# Editing a nanobody against a bacterial lipoate–protein ligase

The nanobody covered a surface of bacterial lipoate–protein ligase built mainly from strands and loops, where phenylalanines and glutamates lay beside exposed backbone. Nothing here was measured: all structures and effects on binding were predicted.

Target sequence: MHGEYKVPGGKLVVVDLDVQNGKLANVRLSGDFFLEPPDALDLINQALEGLPADADEARLARAVQDGLPAEAELFGFTPQAVAVTIRRALA

Starting nanobody: DVQLVESGGGLVQPGGSLRLSCAASGRTFSISAMGWFRQAPGKEREFIGAISWSSGKTYYALSEKGRFTISRDNSKNTLYLQMNSLRPEDTAVYYCAASEYRKGFSPEADYWGQGTLVTVSS

This is the structural model for those sequences.
């Protein structure tokens, strides 16, 4: 499943994922945004693994934010933008 | 509880240069990034660029093409935007913005200045 969201005034967020047993699986976030440290991308993907496929945007965004390192810096997107992208992939 | 105040806007002729400043005050310890947006009449707010407050690394919108330079003075909690080779299309309200760690620097940034008008006209 594939979703895309161009943040207004920001960057493109892309997600590829599967749904297994009603849960998110094999989540792969990408896009033309900037993220520091670089390994924070893997942490976002891990924070989303196993969440209910019917989770709302608020739950998805909170999971992304909580999964990030305390020093993480996101440019051109937000945890909410990731949540929107996921809901679009599942639509 | 973070306040951003822009200054340095005004009228400038095409081909001219202008430097904008943004002073940050208040509880600035949580700020991870600061940067600039602009909004021309009738258009969406447009990302110009941002700087990591911890590392000083800069990120620019591709449309910039090197005419604008972002810099900072950490001792003064001040962000700068140097604009060169200005064109009428650069006429806009320029906004300083800041975001906290993990929240992301975008049009949904946590803190915004009031904006400063830049007019490029002969």
């Amino acid at each position: 499943m594939h979703g895309e969201y161009k943040v207004p005034g920001g960057k493109l967020v892309v997600v590829d994922l599967d749904v297994q047993n009603g849960k998110l699986a094999n989540v792969r976030l990408s896009g033309d945004f900037f993220l520091e440290p670089p390994d924070a991308l893997d942490l976002i993907n891990q924070a989303l693994e196993g969440l209910p496929a019917d989770a709302d945007e608020a739950r998805l965004a909170r999971a992304v934010q909580d999964g990030l390192p305390a020093e993480a810096e996101l440019f051109g997107f937000t945890p909410q933008a990731v949540a929107v992208t996921i809901r679009r992939a599942l639509a | 509880d973070v306040q951003l105040v822009e200054s340095g806007g005004g009228l400038v002729q095409p081909g001219g240069s202008l430097r904008l400043s943004c002073a940050a005050s208040g509880r600035t310890f949580s700020i991870s990034a600061m940067g600039w947006f602009r909004q021309a009449p009738g258009k969406e707010r447009e990302f110009i660029g941002a700087i990591s407050w911890s590392s000083g690394k800069t990120y620019y919108a591709l449309s910039e093409k090197g005419r604008f330079t972002i810099s900072r003075d950490n001792s003064k909690n001040t962000l700068y935007l140097q604009m060169n080779s200005l064109r009428p299309e650069d006429t806009a309200v320029y906004y300083c913005a800041a975001s906290e760690y993990r929240k992301g620097f975008s049009p949904e940034a946590d803190y915004w200045g009031q904006g400063t008008l830049v007019t490029v006209s002969s």

Residues are numbered sequentially along each chain, not by an antibody scheme. The binder's first two recognition loops, CDR1 and CDR2, met target Phe34, Glu36, Glu73 and Phe75. The third, CDR3, followed the target from Gln65 to Gly76 and reached Gly9. Each trial edited the best design so far, called the reference.

## Trial 1: Arg102→Gly/Pro107→Gly

These edits seemed to leave predicted affinity far lower. Binder Arg102 had hydrogen-bonded to the backbone of target Gln65 and Ala72 and lain against Leu68, Pro69 and Ala70, while binder Pro107 had rested on target Gly9. The variant could not be placed reliably. Two glycines probably removed packing and loosened CDR3.

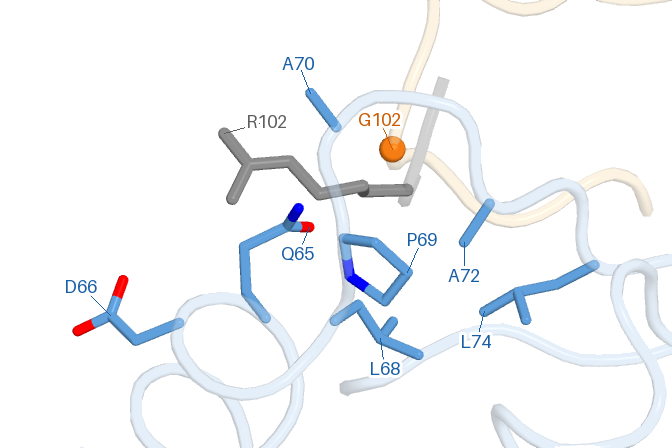
Arg102→Gly near target Gln65, Leu68 and Pro69, with the old side chain gray, the new one orange and target residues blue. In every panel, a dashed line is a polar contact in that particular model; the text goes by what most predictions agree on, which may be fewer bonds.

## Trial 2: Arg102→Gly/Phe105→Met

Modelled with the target, this variant was seemingly a much weaker binder. Besides removing the arginine, it replaced a CDR3 residue that had packed against target Phe75 and paired its backbone with Leu74 and Gly76. No dependable pose emerged to show what remained.

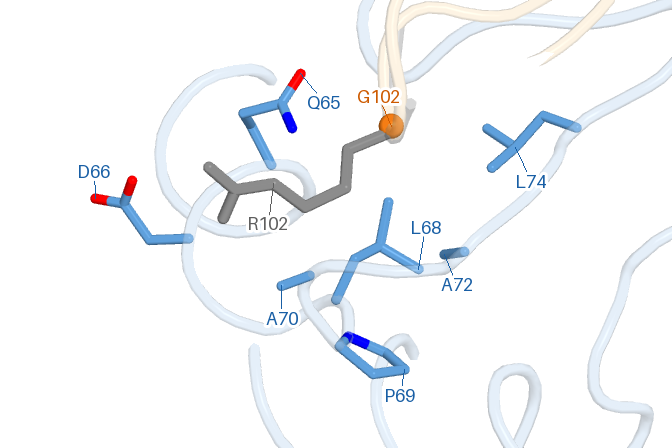
Arg102→Gly with target Gln65, Pro69 and Ala72.

## Trial 3: Ser54→Arg/Arg102→Leu/Phe105→Met

In the model, these edits appeared to make the nanobody worse at binding. Binder Ser54, in CDR2, had hydrogen-bonded to target Glu73. Leucine at 102 offered nonpolar bulk but could not reproduce arginine's side-chain hydrogen bonding, a plausible cost, although the new pose was uncertain.

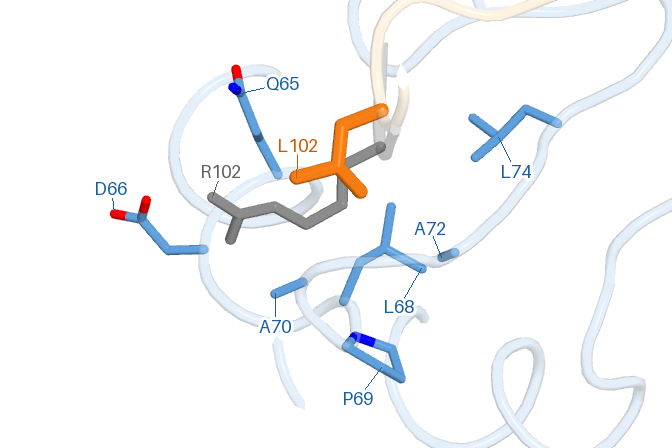
Arg102→Leu with target Gln65, Leu68 and Ala70.

## Trial 4: Tyr101→Pro/Phe105→Met/Ser106→Thr

The takeaway was that predicted binding improved, and this variant became the reference. In CDR3, Pro101 kept tyrosine's contact with target Glu71 but not Glu73, and Met105 preserved the backbone bonds and the packing on target Phe75. Where serine had only grazed the surface, Thr106 settled against target Val7, Gly76 and Phe77.

Binder Tyr59 and Pro107 gained packing on target Glu36 and Pro8, respectively, while binder Ser54 lost its hydrogen bond. Threonine's extra methyl group and proline's rigidity may have helped, but neither was tested alone.

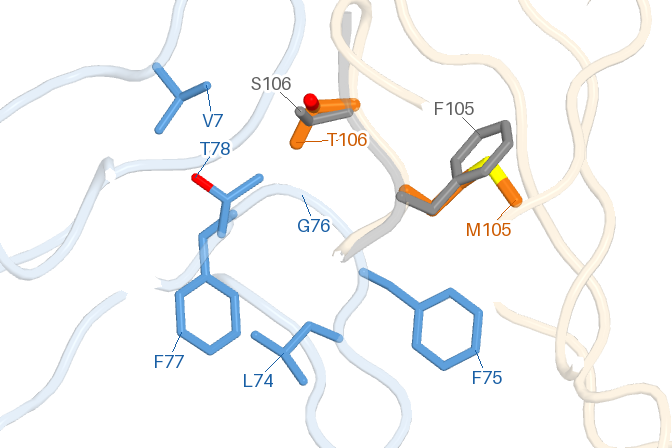
Phe105→Met/Ser106→Thr with target Val7, Phe75, Gly76 and Phe77.

## Trial 5: Ser54→Arg/Pro107→Asp

Computed affinity rose relative to the reference, and both edits were carried forward. Serine had scarcely reached target Glu73, whereas the longer, positive Arg54 formed a salt bridge with target Glu71. Asp107 kept the packing on target Pro8 and Gly9 and added a backbone hydrogen bond to Pro8, plausibly through the amide hydrogen that proline lacks. Binder framework residue Phe37 also came against target Gly9.

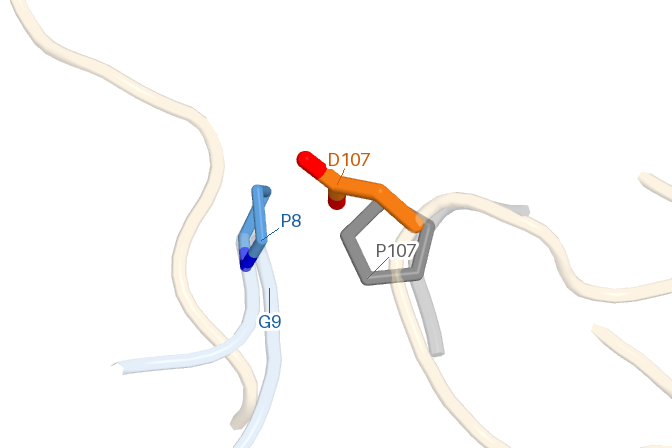
Pro107→Asp with target Pro8 and Gly9.

## Trial 6: Ser55→His/Arg102→Met/Thr106→Met

This combination seemed to leave modelled affinity far lower. It removed the arginine, a CDR2 serine that now hydrogen-bonded to target Glu36, and the compact threonine beside target Val7. Larger residues at 55 and 106 may have crowded the interface, but no trustworthy pose was available to check.

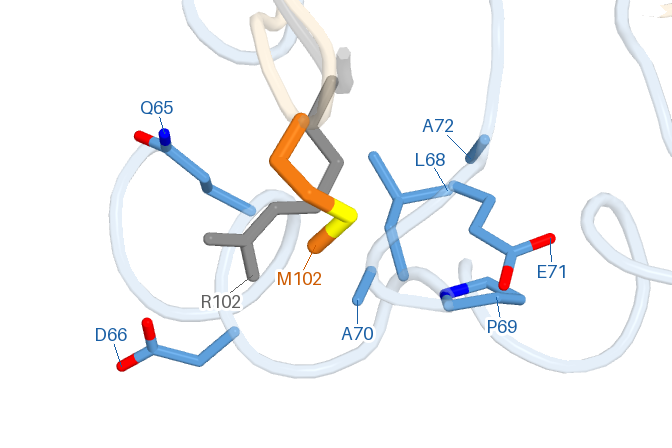
Arg102→Met, laid onto the earlier design's pose, with target Gln65, Leu68 and Pro69.

## Trial 7: Arg54→Asn/Lys57→Arg/Asp107→Met

The modelled variant was seemingly a weaker binder. Asn54 traded the salt bridge for a hydrogen bond to target Glu73, and position 57 stayed marginal beside target Glu36. Met107 lost the backbone bond and most contact with target Pro8 and Gly9, perhaps fitting that loop poorly. Binder Phe37 also left target Gly9, and binder Ser52 lost a bond to target Glu36.

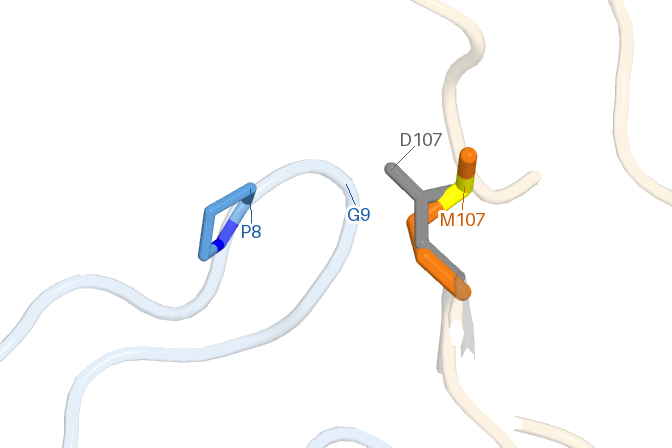
Asp107→Met with target Pro8 and Gly9.

## Trial 8: Ile51→Leu/Arg54→Gly/Lys57→Gly

In the model, the nanobody appeared no better or worse at binding, so the reference stood. Binder Ile51 and Lys57 had only brushed target Phe75 and Glu36, and their replacements added nothing. Gly54 gave up the salt bridge to target Glu71, suggesting that this charge pair was dispensable, unless the other edits compensated.

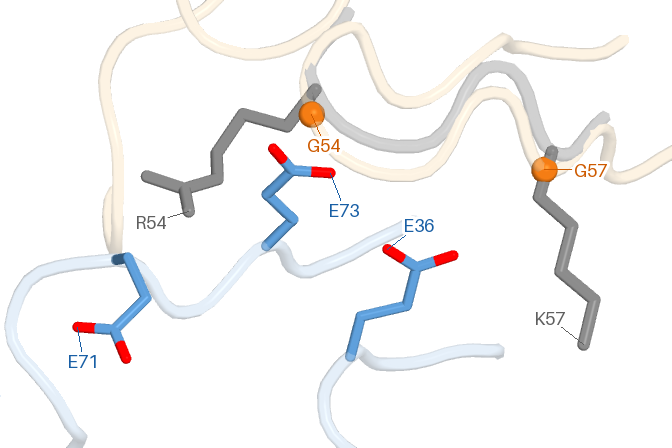
Arg54→Gly/Lys57→Gly with target Glu36, Glu71 and Glu73.

## Trial 9: Ser52→Thr/Tyr59→Ala/Asp107→Asn

Here the upshot was that predicted binding deteriorated sharply. In CDR2, Thr52 packed against target Glu73 and Phe75 but lacked serine's hydrogen bonds to Glu36 and Glu73. Ala59 still touched target Phe34 and Phe75 but lost tyrosine's bond to Glu36, and Asn107 lost the backbone bond to target Pro8. Binder Arg54 and Ser55 also lost their polar contacts, so the cost probably reflected the loss of a whole network.

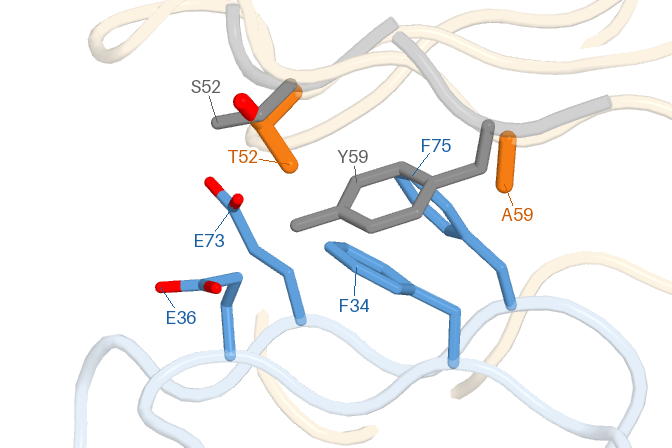
Ser52→Thr/Tyr59→Ala with target Phe34, Glu36, Glu73 and Phe75.

## Trial 10: Lys57→Arg/Arg102→Gly/Lys103→Gly

Relative to the reference, computed affinity fell. Binder positions 57 and 103 were peripheral before and after, but Gly102 merely skimmed the surface that arginine had gripped. Binder Pro101 and Arg54 also lost their packing and salt bridge, respectively, with target Glu71. Adjacent glycines may have unsettled CDR3.

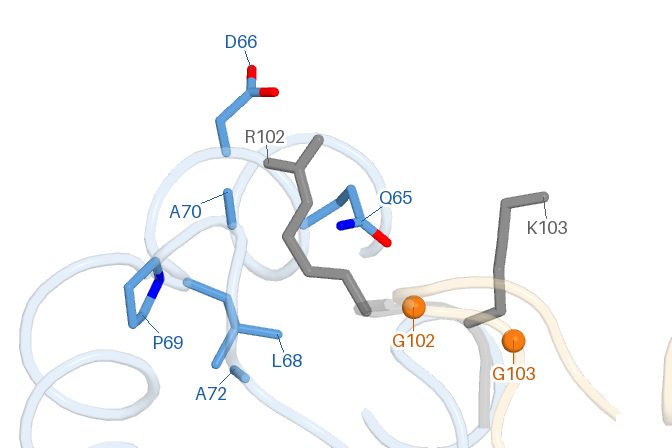
Arg102→Gly/Lys103→Gly with target Gln65, Pro69 and Ala72.

## Trial 11: Ser52→Asp/Tyr59→Phe/Gly104→Gln

These edits seemed to leave expected affinity much lower. Without a reliable pose, the reasons could only be inferred. Asp52 put a negative charge where serine had bonded to two target glutamates, and Phe59 lacked the hydroxyl suited to target Glu36. Gln104 added bulk where glycine had lightly touched target Leu74, Phe77 and Thr78.

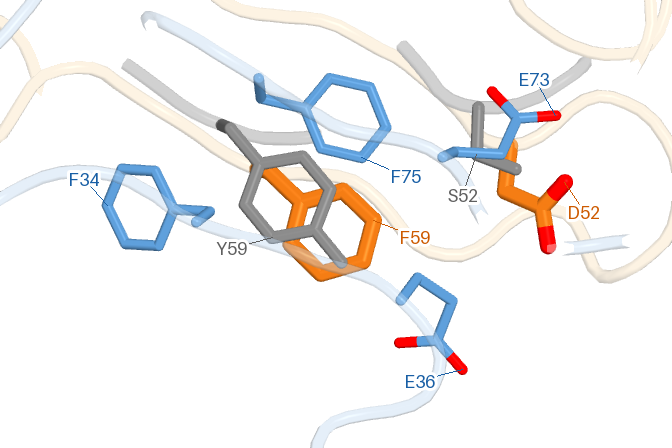
Ser52→Asp/Tyr59→Phe with target Phe34, Glu36, Glu73 and Phe75.

## Trial 12: Tyr59→His/Pro101→Asn

In the modelled complex, this variant was seemingly a weaker binder. The contacts did not readily explain why. His59 kept tyrosine's partners, Asn101 retained target Glu71 and added a hydrogen bond to the Ala70 backbone, and binder Asp107 gained one to target Gly9. Only the bond from binder Ser52 to target Glu36 disappeared.

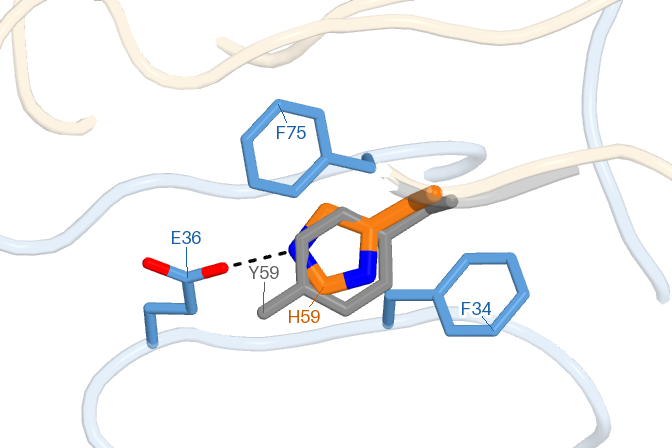
Tyr59→His with target Phe34, Glu36 and Phe75.

## Trial 13: Trp53→His/Arg54→Lys/Arg102→Asp

In the model, these edits appeared to leave the nanobody worse at binding. Lys54 conserved the salt bridge, the His53 backbone bonded to target Glu73, which tryptophan had only grazed, and binder Ala61 reached target Lys11. However, the short, acidic Asp102 surrendered arginine's bonds and packing, and binder Pro101 left target Glu71. These CDR3 losses probably outweighed the gains.

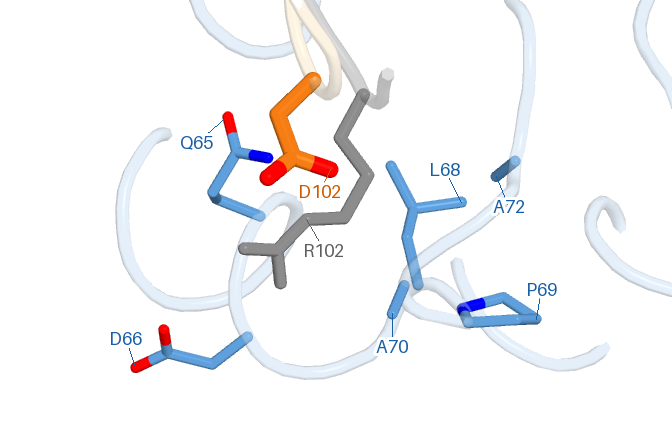
Arg102→Asp with target Gln65, Asp66, Pro69 and Ala72.

## Trial 14: Ala33→Ser/Trp53→Leu/Lys103→Ser

The result was that predicted binding improved, making this variant the reference. The contacts offered no clear reason. Ser33, in CDR1, lay against target Phe75 as alanine had, and Leu53 remained marginal beside target Glu73. Ser103 was also peripheral, shedding only lysine's faint contact with target Gln65.

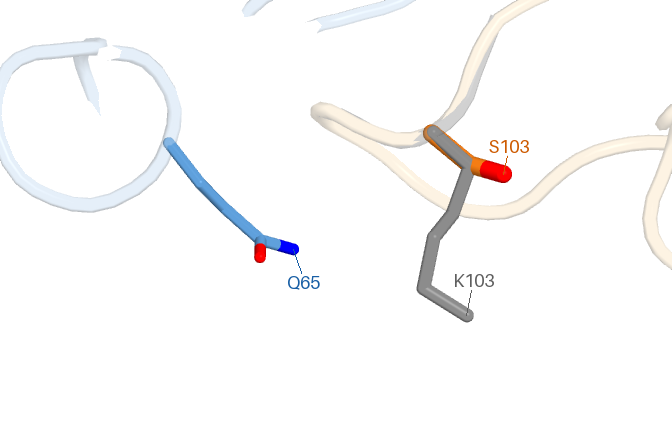
Lys103→Ser with target Gln65.

## Trial 15: Ser33→Leu/Tyr59→Met

Computed affinity fell below that of the reference. Leu33 touched target Glu73 as well as Phe75, while Met59 kept both target phenylalanines and reached Lys11 but abandoned Glu36. Binder Lys57 gained a salt bridge to that glutamate, yet binder Ser55 lost its bond to it, and binder Met105 came off target Phe75. The missing tyrosine and crowding by leucine may both have contributed.

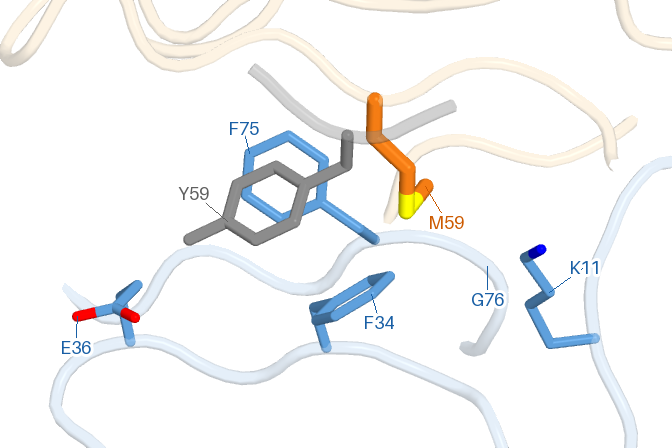
Tyr59→Met with target Lys11, Phe34, Glu36 and Phe75.

## Trial 16: Arg102→Gly/Ser103→Lys/Met105→Leu

These edits seemed to leave predicted affinity lower. Leu105 reproduced methionine's contacts, and position 103 stayed peripheral. Gly102 kept the backbone bond to target Ala72 but lost everything else arginine had supplied, making that side chain the likeliest explanation.

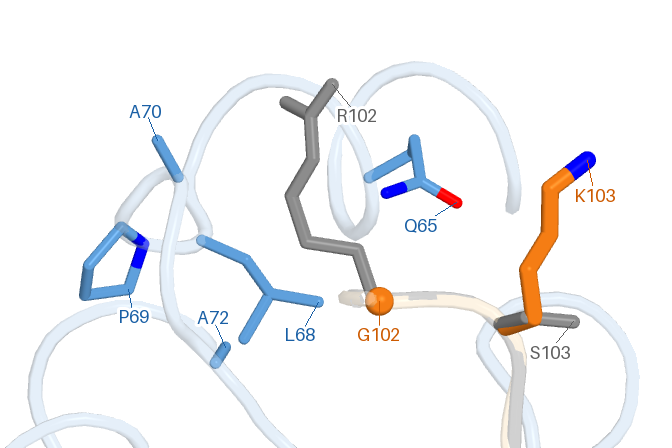
Arg102→Gly/Ser103→Lys with target Gln65, Leu68, Pro69 and Ala72.

## The final design

The best design came from trial 14 and was predicted to bind far better than the start. It carried Ala33→Ser/Trp53→Leu/Ser54→Arg/Tyr101→Pro/Lys103→Ser/Phe105→Met/Ser106→Thr/Pro107→Asp.

Final sequence: DVQLVESGGGLVQPGGSLRLSCAASGRTFSISSMGWFRQAPGKEREFIGAISLRSGKTYYALSEKGRFTISRDNSKNTLYLQMNSLRPEDTAVYYCAASEPRSGMTDEADYWGQGTLVTVSS

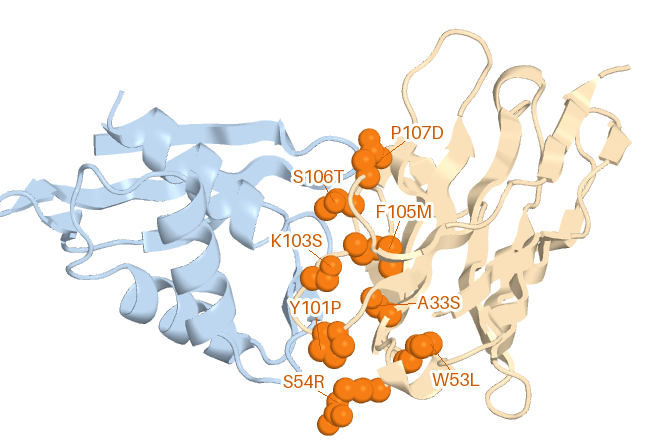
The final complex, with the target pale blue, the binder pale orange and side chains differing from the start as orange spheres.

## What this target wants from a binder

The predictions favored a CDR3 that engaged exposed target backbone. Arginine suited binder position 102, packing along target Leu68 to Ala70 and bonding to Gln65, and every variant lacking it fared worse. Position 105 kept its backbone pairing with several hydrophobic side chains. Compact threonine at 106 and aspartate at 107 were favored beside the target's Val7 to Gly9 stretch.

In CDR1 and CDR2, the models favored a small residue at 33, serines at 52 and 55 to bond with target glutamates, and tyrosine at 59, whose ring and hydroxyl served both the phenylalanines and Glu36. Positive charges at 54 and 57 appeared optional.

Because edits came in groups, these individual preferences remained inferences. The predictions argued against replacing binder Arg102 or Tyr59, adding glycines to CDR3, and placing bulk or negative charge where small hydroxyl side chains met the target's glutamates.